# Mutating a helical minibinder against a STAS domain protein

The starting design was an 84-residue, four-helix minibinder that laid its first helix across a helical face of the target, a STAS domain-containing protein from Pseudoalteromonas.

Target sequence: MFAAHGEWRILIVDSIVFIQPFGAFNREGVLEFQYDVTNQVMAVPAGTLHRVVTDLRFFELSTADSQSVVQEYFEGVKQRGYERIDYIGANALSRQLLEGLWSGTQMQVVFHDSLEAFLAHCPECQEQLPWLAGND

Starting design: MTYDELFLELVKLYREAEKDPELEKVLQNIELAVFAAGKGSPEFVIEQIKKELAKAKTEKEKDFLKRLLDVREKMAEVIKKAEQ

The two are predicted to dock like this:
Amino acid sequence: MFAAHGEWRILIVDSIVFIQPFGAFNREGVLEFQYDVTNQVMAVPAGTLHRVVTDLRFFELSTADSQSVVQEYFEGVKQRGYERIDYIGANALSRQLLEGLWSGTQMQVVFHDSLEAFLAHCPECQEQLPWLAGND
Amino acid sequence: MTYDELFLELVKLYREAEKDPELEKVLQNIELAVFAAGKGSPEFVIEQIKKELAKAKTEKEKDFLKRLLDVREKMAEVIKKAEQ
């Protein structure tokens, strides 16, 4: 019914998936975004990917009618064998929703207030700074 | 099939519904029922699909709902195995 809205970038390096959404998403945009992430992850041999870094500094919101698709997508994320998930610059609403989503799981989830805080915590990701800053 | 493969199939069904107001409405009915009940369990979602299938008036609606039901039952099976 509506055209897809929302933009994103994905980078897979070694065992880490970097995901960077931008702006606001409608339901159609969320479907396209989650399809693209899932498709790219599936192209990597099973057992290769151990971490996700989701950069939410530029993400604003998704519409309420997207919630069920987000939940269905995250059931898949829970089964991919990730050892740690890092969120960068989540706004208060996004952080609350994500904390609820991971509540009751044993996933190691860390919220970083800034890119600088993330890189201090995960210095092994310093090489991806140009990509995260938009220079790649 | 893996959960991720089934999720991609689910998205294809949702894309189909986006293009067809008849199908979009039946999908919306299921999602409203799930939201109104405050239940998101795989079993409850499957129950709502079965209820909508029983009410379906056209062969297009029946076909879509049968395909949706098949995907959702397989997804529920994968989740159940993962919990063992």

Binder F7, V11 and L8 formed a hydrophobic strip over target L31, Y35, T38, M42 and Y73, while binder Y3 hydrogen-bonded to the backbone of target E72. Around them, binder D4, R15, E31 and R72 made salt bridges with target R80, E32, R27 and E72, respectively.

All structures and outcomes here were computed, and none was tested experimentally. Each step mutated the incumbent, the best design so far, and its mutations were carried forward only if they improved on it.

## Step 1: Y14W+L27W+A82H

Y14W+L27W+A82H was predicted to impair binding. On helix 1, Y14 had touched target L31 and V69 and hydrogen-bonded to target E72. Tryptophan lost that bond and lay against target M1, E28 and L31. W27 on helix 2 reached target M1, and H82 on helix 4 met target Q79. Binder Y3 and F7 both lost contacts, so the added bulk may have shifted helix 1.

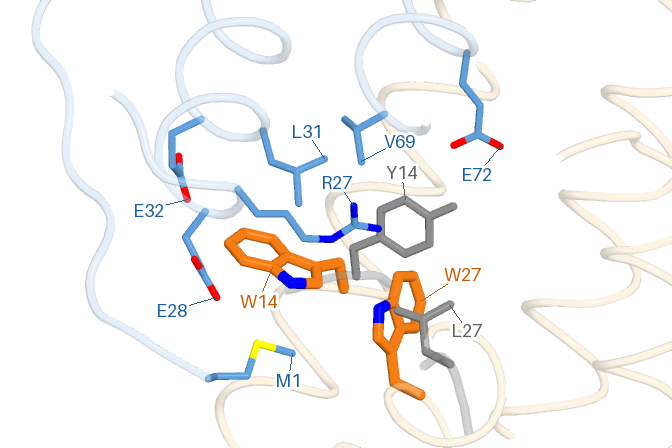
Y14W and L27W, with old side chains in gray and new ones in orange, near target M1, E28, L31, V69 and E72 in blue. The close-ups each come from a single predicted structure, whose polar contacts are dashed; the discussion ignores those that don't recur across predictions.

## Step 2: D4L+V11T+E18L

By the model, D4L+V11T+E18L made the design far less likely to bind. No reliable binding arrangement emerged, leaving only the old helix 1 contacts as clues. Leucine could not replace D4's salt bridge with target R80, and threonine put a hydroxyl where V11 had met target L31 and Y35. Any relief from removing E18's charge beside target E28 was apparently outweighed.

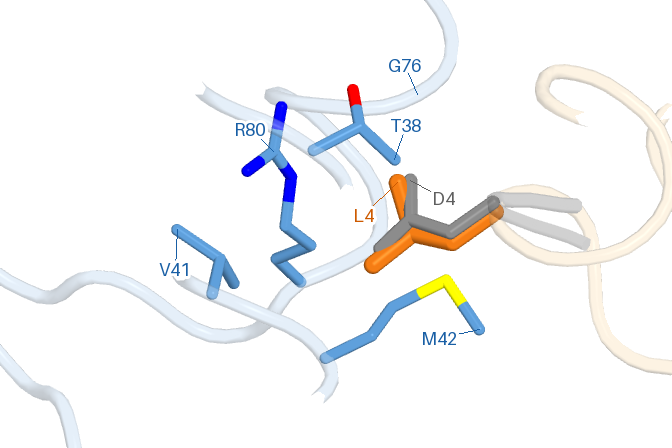
D4L with target T38, M42 and R80.

## Step 3: L8V+R72K

L8V+R72K was predicted to stabilize the complex, and this design became the incumbent. On helix 1, the smaller valine touched target Y35, T38 and M42, just as leucine had. On helix 4, lysine preserved the positive charge and the salt bridge with target E72. These unchanged contacts did not explain the gain.

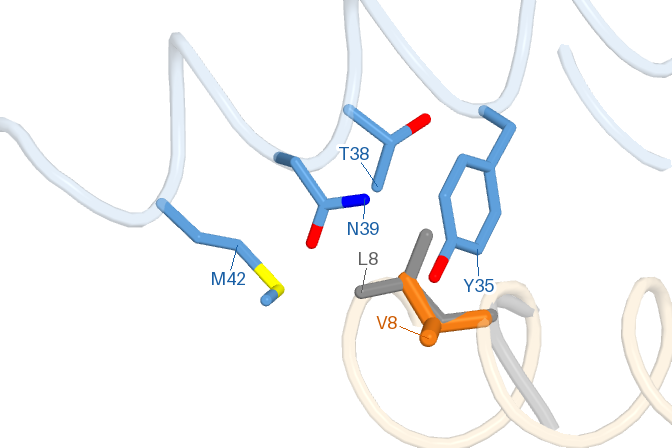
L8V beside target Y35, T38 and M42.

## Step 4: G40Y+I79V

G40Y+I79V left predicted binding about the same and was not kept. In a binder loop, tyrosine reached target Q67 and S68, where glycine had made no lasting contact. On helix 4, valine rested against target E75 as isoleucine had. Covering more surface brought no net benefit.

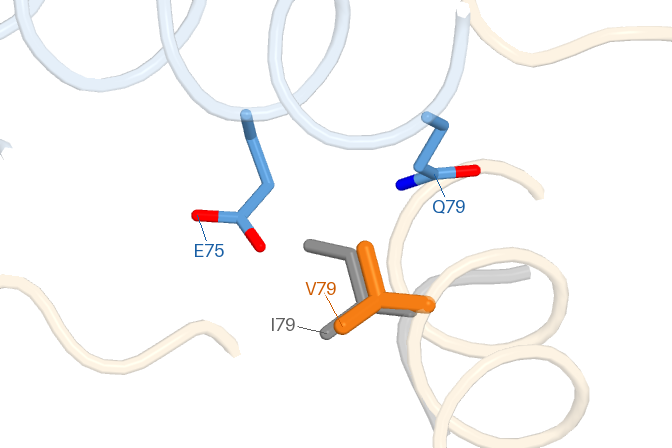
I79V near target E75 and Q79.

## Step 5: Y14G+I79F

The Y14G+I79F design was predicted to bind far worse. Glycine gave up the tyrosine's contacts with target L31, V69 and E72, while F79 still touched target E75. Binder Y3 and F7 also lost contacts. Removing an interface side chain and putting flexible glycine in a helix plausibly hurt, though the larger F79 could have contributed.

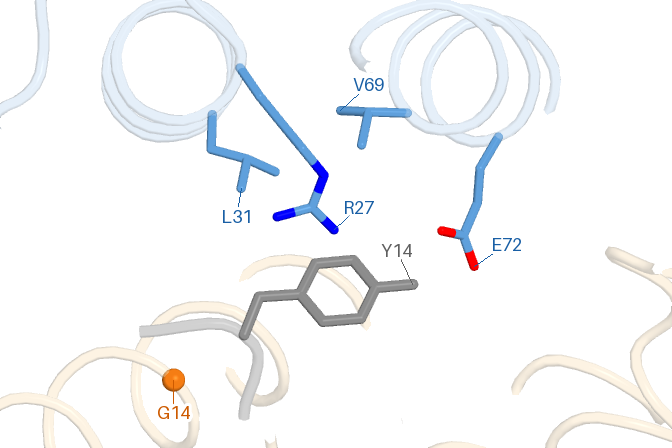
Y14G with target R27, L31, V69 and E72.

## Step 6: V34I+G40Y+I79V

V34I+G40Y+I79V was about as likely to bind as the incumbent, by the model, and was set aside. Position 34 on helix 2 stayed out of the interface, Y40 lay against target Q67, S68 and Q71, and V79 still met target E75. Binder E31 gained a hydrogen bond to target S68, while binder Y14 lost its bond to target E72. Gains and losses may have cancelled.

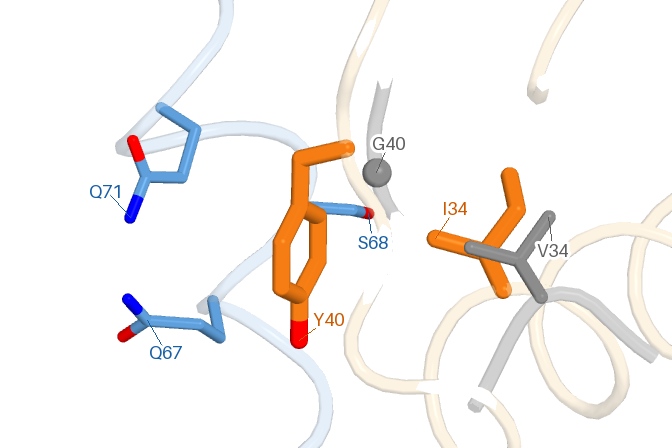
G40Y and V34I with target Q67, S68 and Q71.

## Step 7: Y14H+G40Y+V45N

Y14H+G40Y+V45N was predicted to improve binding and joined L8V+R72K in the incumbent. Histidine kept a ring against target L31 but hydrogen-bonded to target R27 instead of E72, as a neutral imidazole can by accepting from arginine. Y40 covered target Q67, S68 and Q71, N45 on helix 3 grazed target S68 and E72, and binder F35 gained contact with target Q67. G40Y had brought no net gain in its earlier combinations, which pointed toward H14, N45 or a joint effect.

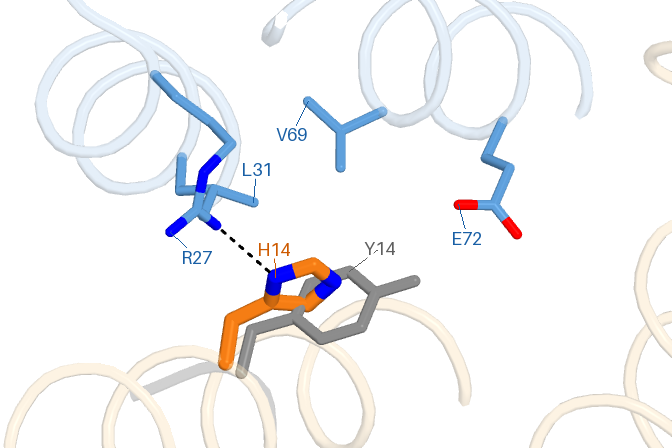
Y14H among target R27, L31, V69 and E72.

## Step 8: L10H+E24K

L10H+E24K was predicted to destabilize the complex. Replacing E24 on helix 2 removed a negative charge near target E28, but lysine only brushed target M1. Position 10 on helix 1 had marginal target contact before and after. The interface offered no clear cause, although leucine may have supported the binder's own fold better than histidine.

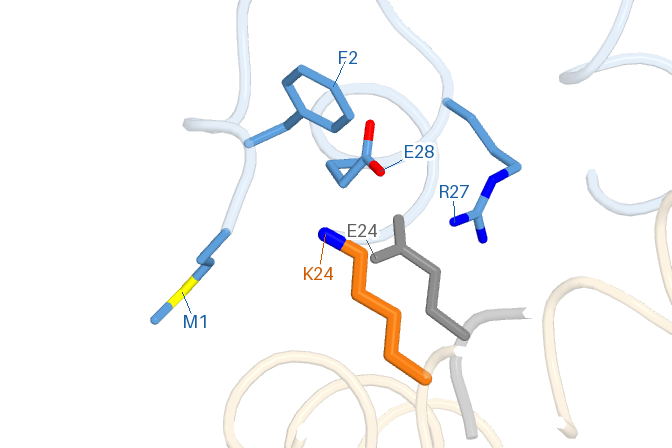
E24K near target M1, R27 and E28.

## Step 9: E5L+R15N+E18Q

With E5L+R15N+E18Q, the design was predicted to bind worse. Along helix 1, L5 settled against target M42, and Q18 touched target E28 without glutamate's repulsion. However, the short, neutral N15 lost arginine's salt bridge with target E32 and its contact with target Y35, the likeliest cost.

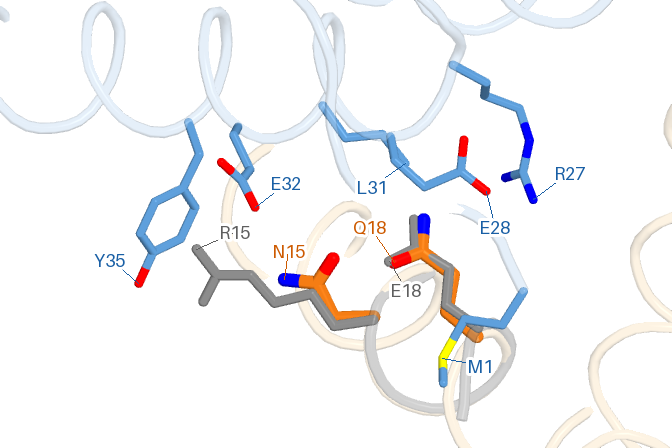
E18Q and R15N with target E28, E32 and Y35.

## Step 10: D4Q+K12L+H14F

D4Q+K12L+H14F was predicted to impair binding severely. Glutamine stayed against target T38 and M42 but reduced the salt bridge with target R80 to a hydrogen bond. Phenylalanine touched target L31 and V69 yet could not hydrogen-bond to target R27. L12 lost only a faint contact with target Y35. Weaker polar pairing at positions 4 and 14 may explain the drop.

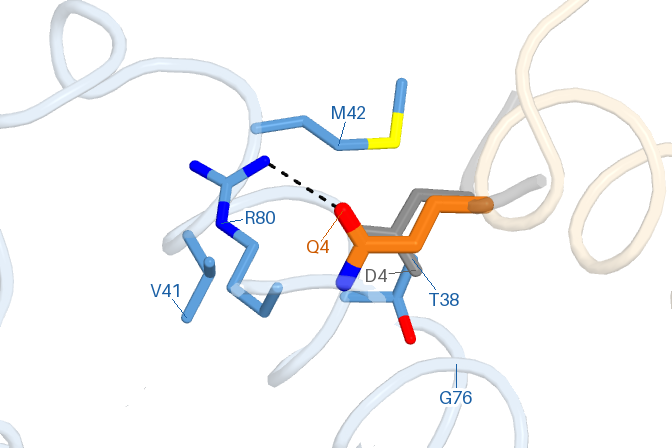
D4Q beside target T38, M42 and R80.

## Step 11: F35M+Q48V

Predicted binding was essentially unchanged by F35M+Q48V, so the incumbent stayed. On helix 2, methionine kept phenylalanine's contact with target A64 and traded target Q67 for D65, suggesting that this spot did not need a ring. Position 48 on helix 3 made no persistent contact either way.

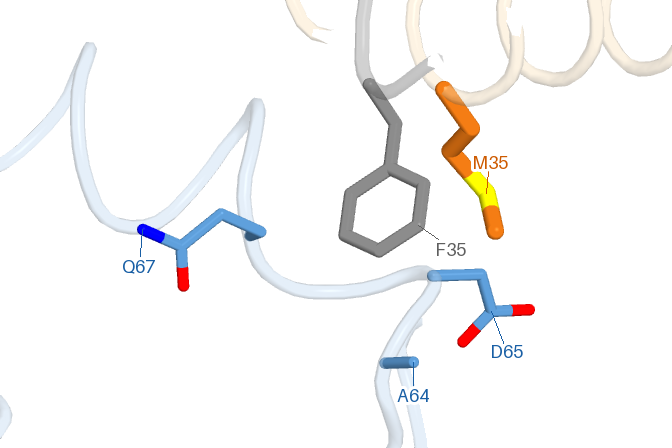
F35M near target A64, D65 and Q67.

## Step 12: R15H+F35M+K62R

R15H+F35M+K62R was predicted to bind about as well as the incumbent and was not adopted. Histidine replaced the salt bridge to target E32 with a hydrogen bond and still touched target Y35. Keeping those partners, which asparagine had lost, may be why it was tolerated. M35 met target D65, and position 62 on helix 4 remained outside the interface.

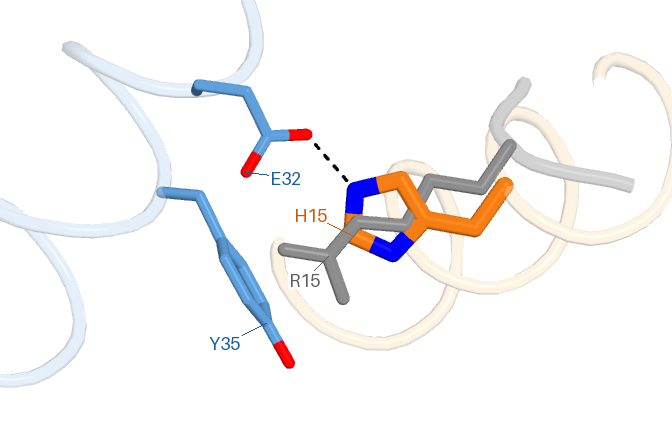
R15H beside target E32 and Y35.

## Step 13: V11S+K12R

V11S+K12R was predicted to destabilize the complex greatly. Small, polar serine still met target Y35 but lost target L31, and binder V8 came away from target Y35 and T38. R12 only skimmed target Y35, like the lysine before it, so thinning the hydrophobic strip was the more probable cause.

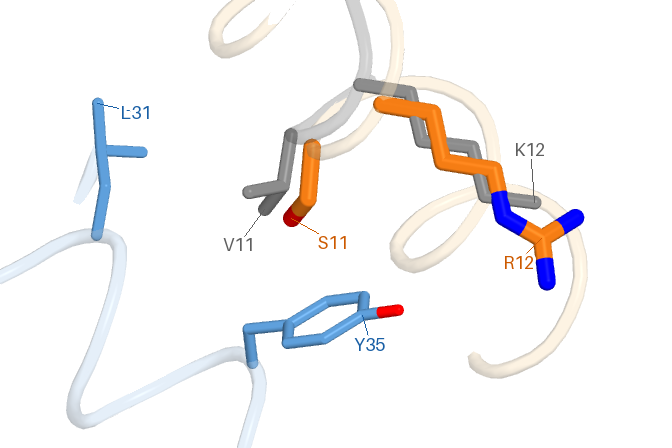
V11S and K12R with target L31 and Y35.

## Step 14: F7W+V11L

F7W+V11L left the design far less likely to bind, by the model. Both larger residues kept their partners: target Q34, E72 and Y73 for W7, and target L31 and Y35 for L11. Yet binder V8 lost target Y35 and T38, and binder Y40 lost target Q67. Extra bulk may have propped helix 1 away from the surface.

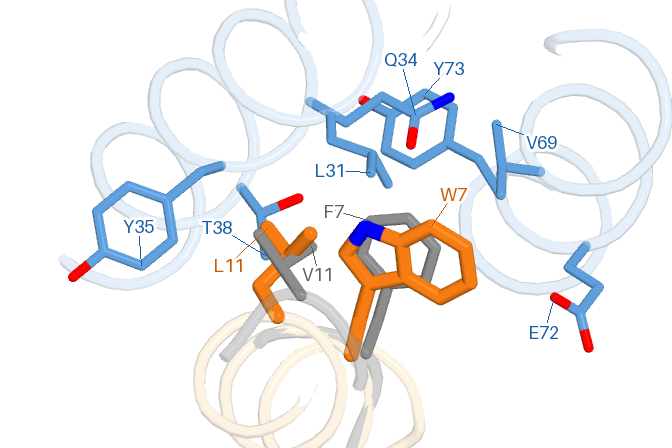
F7W and V11L among target L31, Q34, Y35, E72 and Y73.

## Step 15: D4K+P21W

The D4K+P21W design was predicted to bind much worse. Lysine still lay against target T38 and M42, but its positive charge could not pair with target R80 as aspartate had. On helix 2, tryptophan lost proline's contact with target M1. A new salt bridge between binder E24 and target R27 evidently did not compensate.

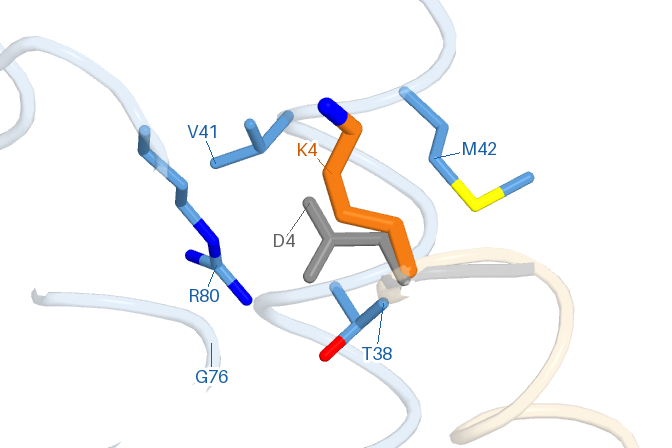
D4K near target T38, M42 and R80.

## Step 16: R15N+E31K

R15N+E31K was predicted to impair binding sharply. Asparagine again lost the salt bridge with target E32. On helix 2, K31 found a salt bridge with target D65 but put a positive charge beside target R27, glutamate's former partner. Binder H14 also lost its hydrogen bond to that arginine, so both mutations plausibly contributed.

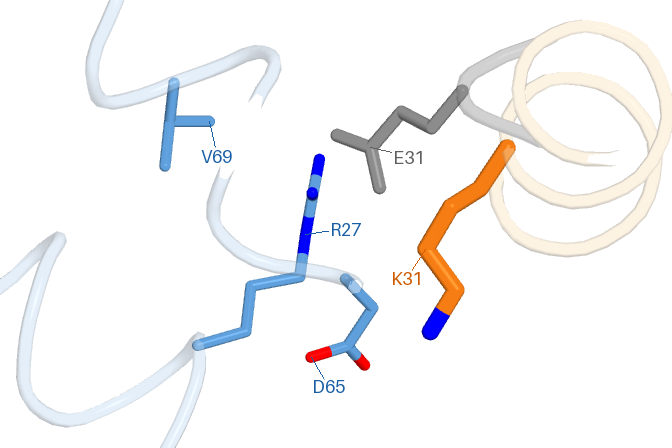
E31K with target R27, D65 and V69.

## Step 17: D4T+L10R

By the model, D4T+L10R was far less likely to bind. The binder could not be placed reliably, so its new contacts were unknown. Threonine lacked the charge that had paired D4 with target R80. L10 had only grazed target E72, and arginine there may have disturbed the binder's fold.

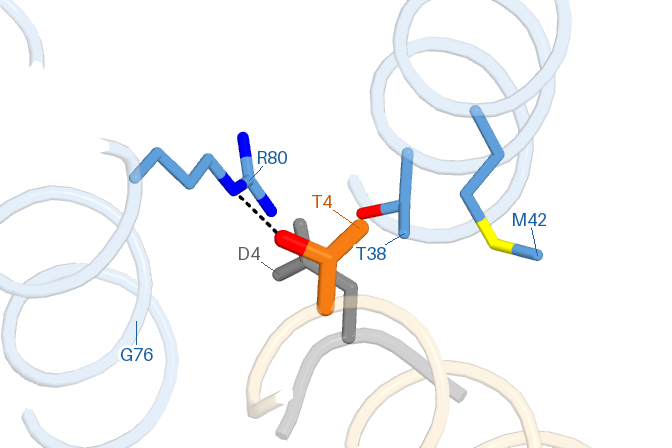
D4T with target T38, M42 and R80.

## What this target wants from a binder

The best design overall came from step 7 and carried L8V+Y14H+G40Y+V45N+R72K. It was predicted to bind better than the start, with a confidently modelled interface.

Final design: MTYDELFVELVKLHREAEKDPELEKVLQNIELAVFAAGKYSPEFNIEQIKKELAKAKTEKEKDFLKRLLDVKEKMAEVIKKAEQ

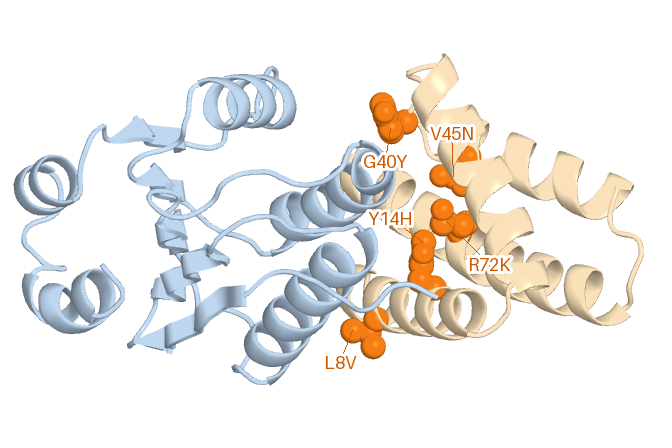
The final complex, with the target in pale blue, the binder in pale orange and side chains that differ from the start as orange spheres.

The predictions favored a closely fitted helix 1, with aromatic Y3 and F7 near target E72 and compact V8 and V11 over target L31, Y35 and T38. Around that strip, they favored acidic residues at binder positions 4 and 31, facing target R80 and R27. Position 15 did best with arginine or histidine reaching target E32 and Y35, and position 14 with a modest ring able to hydrogen-bond. Lysine at 72 kept a positive charge opposite target E72, while peripheral positions 35 and 40 were more permissive.

The predictions argued against replacing D4, reversing E31's charge, shortening R15 to asparagine, making position 10 or 11 polar, or enlarging F7 and V11 together. Designs with glycine, phenylalanine or tryptophan at 14 also fared worse. Because every step combined mutations, these single-position preferences remain inferences.